Biochemist: A lysine on a target helix sits between two of the antibody's glutamates. The target is general odorant-binding protein 99a-like from Photinus pyralis, and the binder is an Fv, numbered sequentially along each chain.

Target: MKNFILLSVVFCTSSAFRFIVNPLYAKSWDAMLDVHREECILESGVNRIEATTSVLTMNLPEDPQFKCFAKCVFQKWGFYDPITNSIDVDKITNSVMGVQKSVVEECFQQYINEVNQCEKVFSVVTCAISKLQSSLI

Starting design: VH: EVQLQQSGTVLARPGASVKMSCKASGYTFTLYEIHWVKQRPGQGLEWIGTIFPINGITSYNQKFKGKAKLTAVTSASTAYMEVSSLTNEDSAVYYCTREIMSGFIGLDYWGQGTSVTVSS VL: DVLMTQTPLSLPVSLGDQASISCRSSQSVRLGNLFDLLEWYLQKPGQSPKLLIYKASNRYSGVPDRFSGSGSGTDFTLKISRVEAEDLGVYYCFQGLDPSTFGGGTKLEIK

Computed backbone of the complex, before any changes:
Amino acid sequence: MKNFILLSVVFCTSSAFRFIVNPLYAKSWDAMLDVHREECILESGVNRIEATTSVLTMNLPEDPQFKCFAKCVFQKWGFYDPITNSIDVDKITNSVMGVQKSVVEECFQQYINEVNQCEKVFSVVTCAISKLQSSLI
Amino acid sequence: EVQLQQSGTVLARPGASVKMSCKASGYTFTLYEIHWVKQRPGQGLEWIGTIFPINGITSYNQKFKGKAKLTAVTSASTAYMEVSSLTNEDSAVYYCTREIMSGFIGLDYWGQGTSVTVSS
Amino acid sequence: DVLMTQTPLSLPVSLGDQASISCRSSQSVRLGNLFDLLEWYLQKPGQSPKLLIYKASNRYSGVPDRFSGSGSGTDFTLKISRVEAEDLGVYYCFQGLDPSTFGGGTKLEIK
Repeated sequence: MKNFILLSVVFCTSSAFRFIVNPLYAKSWDAMLDVHREECILESGVNRIEATTSVLTMNLPEDPQFKCFAKCVFQKWGFYDPITNSIDVDKITNSVMGVQKSVVEECFQQYINEVNQCEKVFSVVTCAISKLQSSLI
Repeated sequence: EVQLQQSGTVLARPGASVKMSCKASGYTFTLYEIHWVKQRPGQGLEWIGTIFPINGITSYNQKFKGKAKLTAVTSASTAYMEVSSLTNEDSAVYYCTREIMSGFIGLDYWGQGTSVTVSS
Repeated sequence: DVLMTQTPLSLPVSLGDQASISCRSSQSVRLGNLFDLLEWYLQKPGQSPKLLIYKASNRYSGVPDRFSGSGSGTDFTLKISRVEAEDLGVYYCFQGLDPSTFGGGTKLEIK
């Protein structure tokens, strides 16, 4: 049985987005997560190591549990309303260090038709961080 | 026991460069950023910059961009600072100090300082 | 860059006195909507600086309770309720934004 477990772990095809951002932004985002981290780990079933290290290292996993963790914290922060399928752009830009209103609006519009809410939130997040990374170049 | 052990005193000539080291022990090196701080004789503390050893990203005080270069070797738990084109204004004690990446606790452990004297 | 201005530059005291040190920033040192990135350090003669206070008011582990920090936004104060000989030295405020900056220092010394 140990060989099947090891083979299953090796065969796992998870991937991740890797970003380079101002580390003060990443640290501030991690501090925001800390308020809701445990609650959203329980709700999403995300791996605890992913939930505690991904933002600090800007290495965002693409597994469904991490995407739903992101949706959970966005909901708890009041950024995303799953009932109306909408975001509060002003709240996001006032709360999240380094993020611009136009970037949030563009990224949300790009994924407006995504029906999976965890996928939508994750895609908006990675879109916004990608545009932030590009402006530093 | 957490320690930041800095390299020894440097006597240098104008126009030379100096590379000093900061060896960390007693903690997980990649969970902390390393800051560098300058103090000229009889003067206050001046922030030079920081490095994140986990990914090599640096941030600098504008005054020290092009003057100081921060690097780290994670396998050796050691941070380095190189100060180039030395002048008398670079004569100072240089401290390394750590900050945990999570929690914003501040600069909780400091090295003993490296004294650099630049003389003609 | 955020300019950090400390007053006074020198603070002569008698042992047992209360001491109060001011730090003013040229702009807010608040990190987003979280807290103020304001720290206080003590440097005794011939020693490396030591952390006293972080997030404006939190005492670092092992710091005596006679030290207290207060303030918000751009105005911060460090108080020492009863100065002891071991408290003498130079006090620095520090803001941890990017770029970070130290205040100019306040020397606490005997009258």

Structural biologist: That is Lys27, salt-bridged to heavy-chain Glu33 and Glu99. All structures and outcomes here are computed, and none is confirmed by experiment.

Biochemist: Does heavy-chain F52H + light-chain L31K undermine what the starting design does well?

Structural biologist: Yes, predicted binding falls sharply. Heavy-chain Phe52 rests on target Pro23 and Lys27, and light-chain Leu31 on target Leu24, Ser28 and Met97. The variant has no reliable pose. Polar replacements may suit these largely greasy surfaces poorly, but neither swap can be blamed alone.

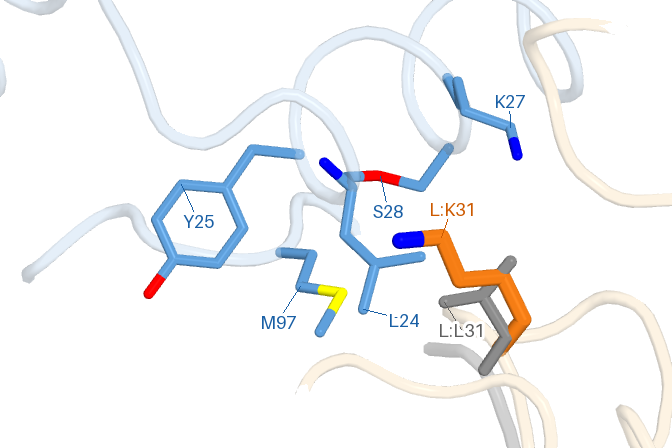
Light-chain L31K is overlaid on the earlier pose near target Leu24, Ser28 and Met97, with the old side chain gray, the new orange and the target's residues blue. Dashes in these pictures mark polar contacts in a single prediction; the text goes by what most predictions agree on, which may be fewer bonds.

Biochemist: With light-chain L97M, would the binder hold on more firmly?

Structural biologist: No, about as firmly, by prediction. Leucine lies against target Leu24, while methionine only grazes target Leu24 and Met97. Light-chain Leu34 gains contact with target Ser28, perhaps compensating. The start remains our working design.

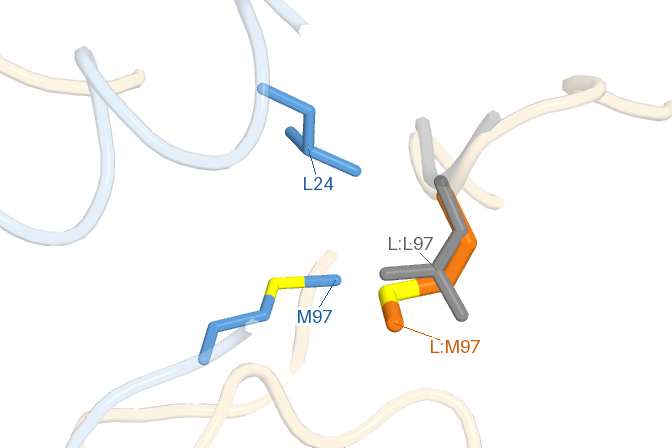
Light-chain L97M is shown beside target Leu24 and Met97.

Biochemist: Would heavy-chain M101D + light-chain L31F + L34Q hurt the grip?

Structural biologist: Yes, modelled binding weakens greatly, and no convincing pose emerges. Heavy-chain Met101 normally meets target Leu56, light-chain Leu34 meets target Met32, and light-chain Leu31 sits by target Leu24 and Met97. Charge, polarity or extra bulk could each upset these hydrophobic contacts.

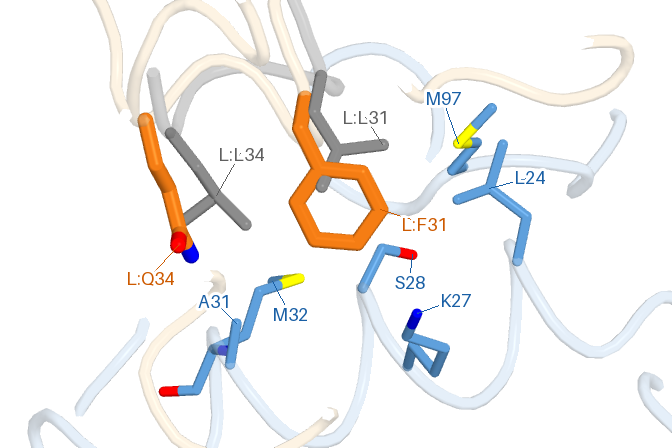
Light-chain L31F + L34Q is overlaid on the earlier pose near target Leu24, Ser28, Met32 and Met97.

Biochemist: Is heavy-chain I100F worth pursuing?

Structural biologist: Not for binding, which is predicted to stay about level. Either side chain merely brushes target Lys27, so the ring apparently adds little, and heavy-chain Phe104 loses contact with target Ala31. Isoleucine stays.

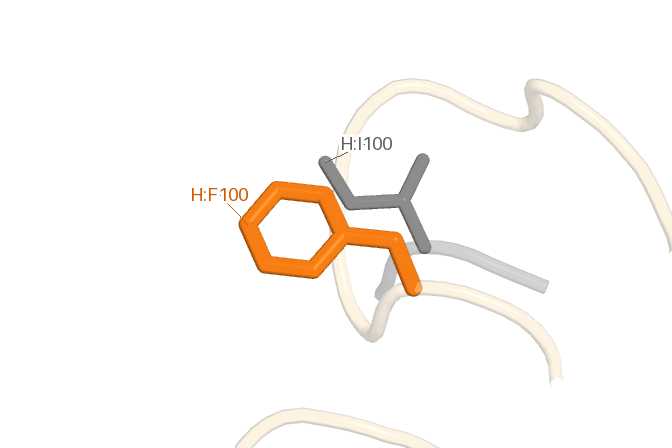
Heavy-chain I100F is shown with no target residue close enough to draw.

Biochemist: True or false: heavy-chain F104I + light-chain L37V would favor binding.

Structural biologist: False; the prediction disfavors it. Phe104 spans target Leu24, Lys27, Ser28 and Ala31, whereas isoleucine keeps only Lys27. Light-chain position 37 loses its faint touch on target Leu24, and light-chain Asp98 its hydrogen bond to target Asn22, although heavy-chain Ile54 settles against target Thr57. I suspect the missing ring, but this round cannot isolate it.

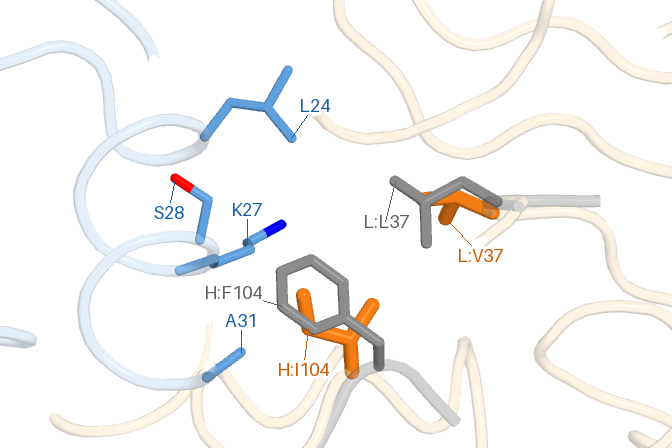
Heavy-chain F104I + light-chain L37V is shown with target Leu24, Lys27, Ser28 and Ala31.

Biochemist: Does heavy-chain L107M undermine the working design?

Structural biologist: No, it improves predicted binding and is carried forward. Neither residue steadily touches the target. Light-chain Leu34 gains contact with target Ser28, while light-chain Asp98 loses its bond to target Asn22. The contacts don't explain the gain, which may be indirect.

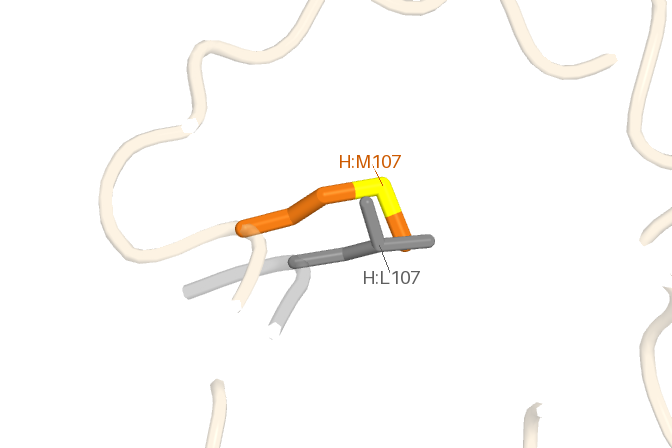
Heavy-chain L107M appears with no target residue near enough to draw.

Biochemist: Would heavy-chain F104L make it hold more firmly?

Structural biologist: No, less firmly in the prediction. Leucine keeps target Lys27 but gives up Leu24, Ser28 and Ala31, although light-chain Asp98 picks up that Leu24. This lone swap suggests that being hydrophobic is insufficient: a broad ring seems to cover the helix better.

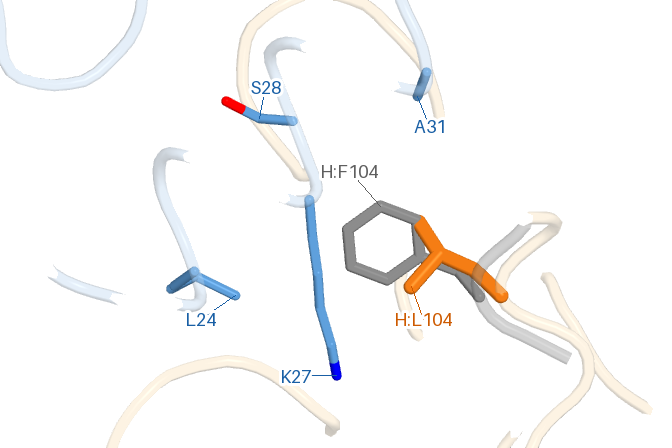
Heavy-chain F104L is shown against target Leu24, Lys27, Ser28 and Ala31.

Biochemist: Would heavy-chain F104H hurt the grip?

Structural biologist: Yes, it is expected to weaken binding. Histidine reaches target Lys27 and Ala31 but misses Leu24 and Ser28, and the pose shifts. Heavy-chain Glu33 loses its salt bridge, and heavy-chain Phe52 and Ile57 leave target Pro23. Phe52 now meets target Thr57, and heavy-chain Leu31 meets target Ile49 and Thr52. A smaller, more polar ring seems unable to anchor the original arrangement.

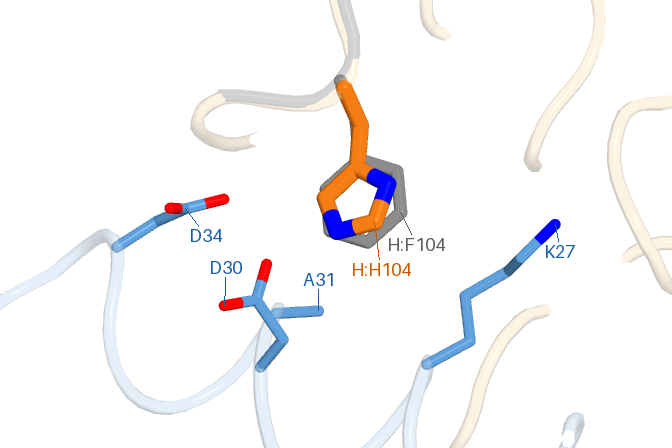
Heavy-chain F104H is shown near target Lys27, Asp30, Ala31 and Asp34, with the old binder overlaid on the new pose.

Biochemist: Is heavy-chain E33T + light-chain F35W worth pursuing?

Structural biologist: No, it is predicted to bind worse. Tryptophan rests on target Ala31, which phenylalanine only skimmed, but threonine loses the salt bridge to target Lys27. Hydrogen bonds appear from the heavy-chain Ile100 backbone to that lysine and from light-chain Asp98 to target Asn22. The lost charge pair plausibly outweighs these gains, though the swaps came together.

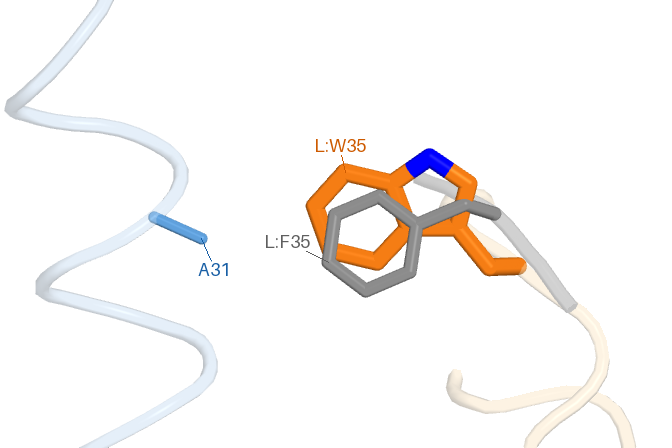
Light-chain F35W is shown beside target Ala31.

Biochemist: True or false: heavy-chain I54L + light-chain G32M would favor binding.

Structural biologist: True, as modelled, and both join the working design. Leucine sits against target Thr57, which isoleucine hardly reached. Glycine only grazed target Met97, while methionine lies on both it and target Ser95. Heavy-chain Met101 gains target Lys27, light-chain Asp98 regains its bond to target Asn22, and light-chain Leu31 leaves target Leu24. Filling spare space probably helps, but neither swap earns the credit separately.

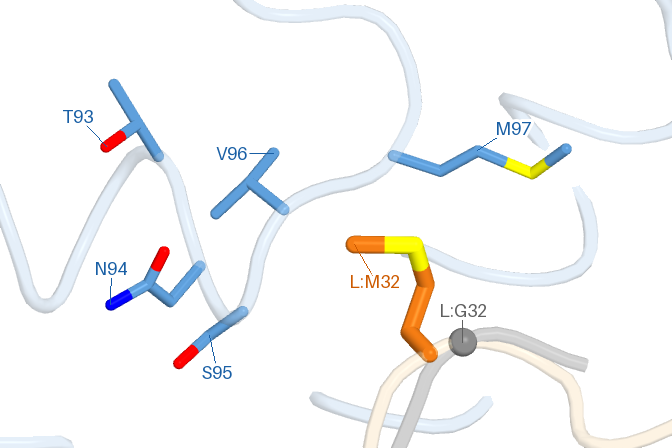
Light-chain G32M is shown with target Thr93 through Met97.

Biochemist: Does heavy-chain M101L + light-chain N33S undermine that design?

Structural biologist: Yes, computed binding declines. Met101 reaches target Pro23, Lys27 and Leu56, whereas leucine retains only Lys27. Serine loses asparagine's hydrogen bond to the target Asn94 backbone. Shorter reach at either position could be responsible, despite a new contact between heavy-chain Ile57 and target Val21.

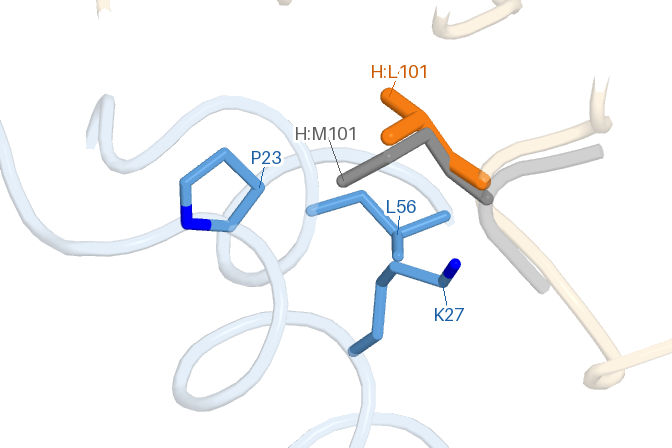
Heavy-chain M101L is shown among target Pro23, Lys27 and Leu56.

Biochemist: With heavy-chain E33H, would the hold be firmer?

Structural biologist: No, it is predicted to be far weaker, with no trustworthy pose. Histidine cannot supply glutamate's negative charge to target Lys27. Together with the threonine variant, this suggests the salt bridge matters, though the ring's bulk may add to the damage.

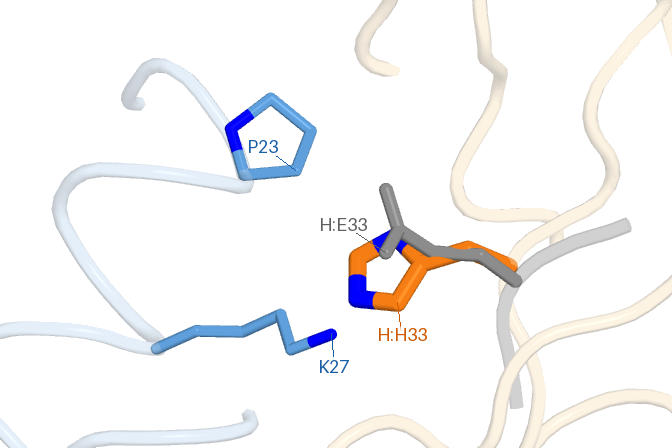
Heavy-chain E33H is shown near target Pro23 and Lys27.

Biochemist: Would heavy-chain L54Y hurt the grip?

Structural biologist: No, predicted binding holds steady. Tyrosine leans on target Thr57 as leucine does, so there seems to be room for a ring but no reward. Leucine stays.

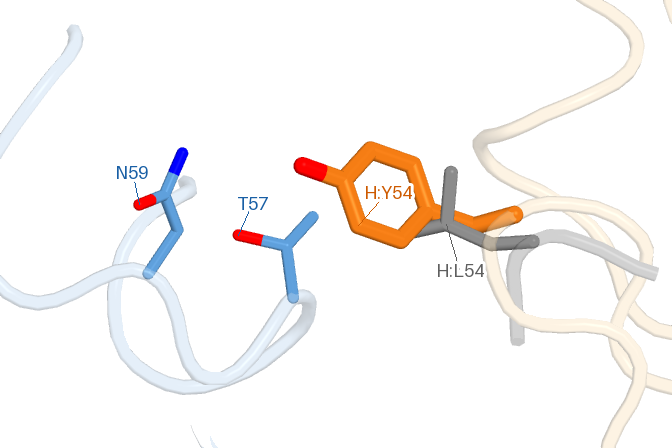
Heavy-chain L54Y is shown beside target Thr57 and Asn59.

Biochemist: Is heavy-chain S102R worth pursuing?

Structural biologist: No, modelled binding is much worse. Serine, initially hydrogen-bonded to target Asp30, now lightly touches it and target Leu56. Arginine might seem a partner for the aspartate, yet no dependable pose results. It may be too large, or repelled by target Lys27.

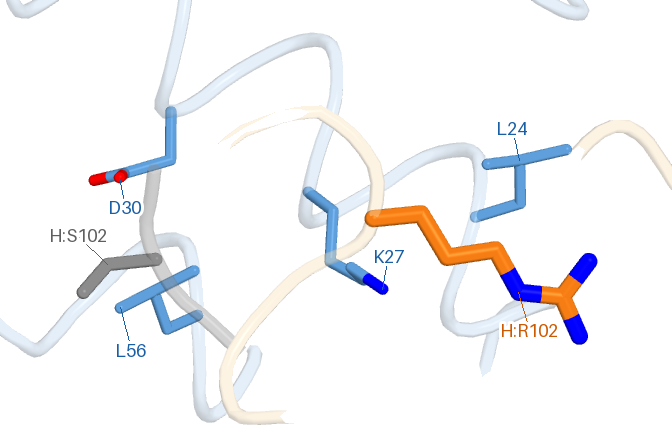
Heavy-chain S102R is overlaid on the earlier pose near target Leu24, Lys27, Asp30 and Leu56.

Biochemist: True or false: heavy-chain I57V + I100K + light-chain N33T would favor binding.

Structural biologist: True, by prediction, and all are kept. Valine retains target Pro23 but loses Ile20. Lysine, like isoleucine before it, scarcely meets target Lys27. Threonine trades the hydrogen bond to target Asn94 for glancing contact with Asn94 and Ser95. These contacts don't account for the improvement, and no swap is isolated.

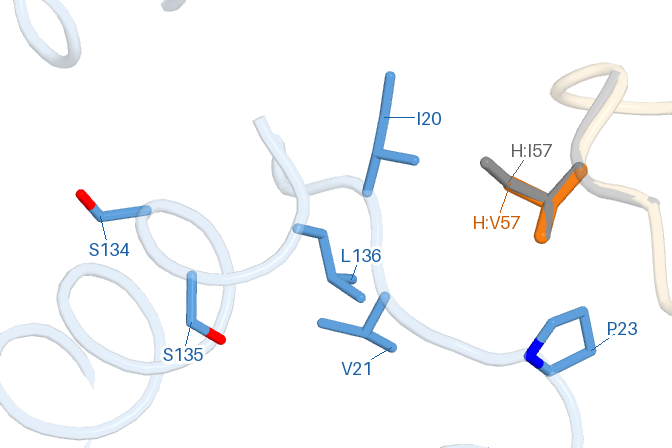
Heavy-chain I57V is shown near target Ile20, Val21 and Pro23.

Biochemist: Which design comes out best overall?

Structural biologist: The one carrying heavy-chain I54L + I57V + I100K + L107M and light-chain G32M + N33T. Its predicted binding is far better than the start's, and its interface is modelled with confidence.

Final design: VH: EVQLQQSGTVLARPGASVKMSCKASGYTFTLYEIHWVKQRPGQGLEWIGTIFPLNGVTSYNQKFKGKAKLTAVTSASTAYMEVSSLTNEDSAVYYCTREKMSGFIGMDYWGQGTSVTVSS VL: DVLMTQTPLSLPVSLGDQASISCRSSQSVRLMTLFDLLEWYLQKPGQSPKLLIYKASNRYSGVPDRFSGSGSGTDFTLKISRVEAEDLGVYYCFQGLDPSTFGGGTKLEIK

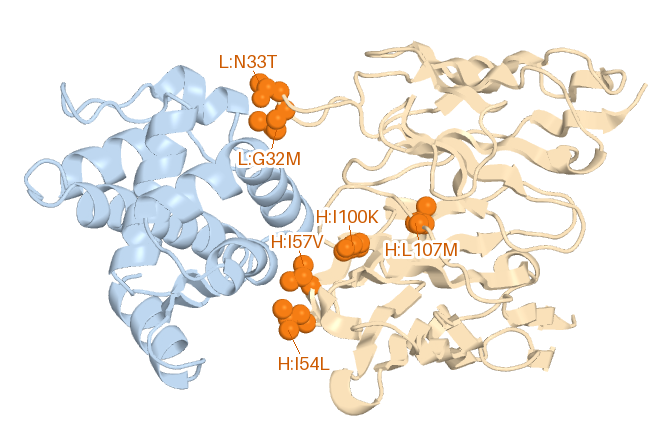
The final complex shows the target in pale blue and the binder in pale orange, with side chains changed from the start as orange spheres.

Biochemist: So what does this target want from a binder?

Structural biologist: The predictions favor acidic partners for target Lys27, surrounded by hydrophobic packing. Heavy-chain Glu33 and Glu99 supply the charge, though Glu99 is never varied. Heavy-chain Phe104 covers the helix from target Leu24 to Ala31, heavy-chain Met101 stretches across target Pro23, Lys27 and Leu56, and heavy-chain Phe52 and Val57 rest on that proline. Leucine or tyrosine serves at heavy-chain position 54, against target Thr57.

Light-chain Leu31 and Met32 cover target Met97, light-chain Leu34 and Phe35 meet target Met32 and Ala31 respectively, and light-chain Asp98 hydrogen-bonds to target Asn22. That bond and the one to target Asn94 appear dispensable, since each is lost in an improving round.

On the heavy chain, the predictions favor methionine at 107 and argue against removing the acid at 33, replacing Phe104 with something smaller, or putting arginine at 102. Polar or charged replacements within the hydrophobic contacts also look unfavorable, although that evidence comes mostly from combined swaps.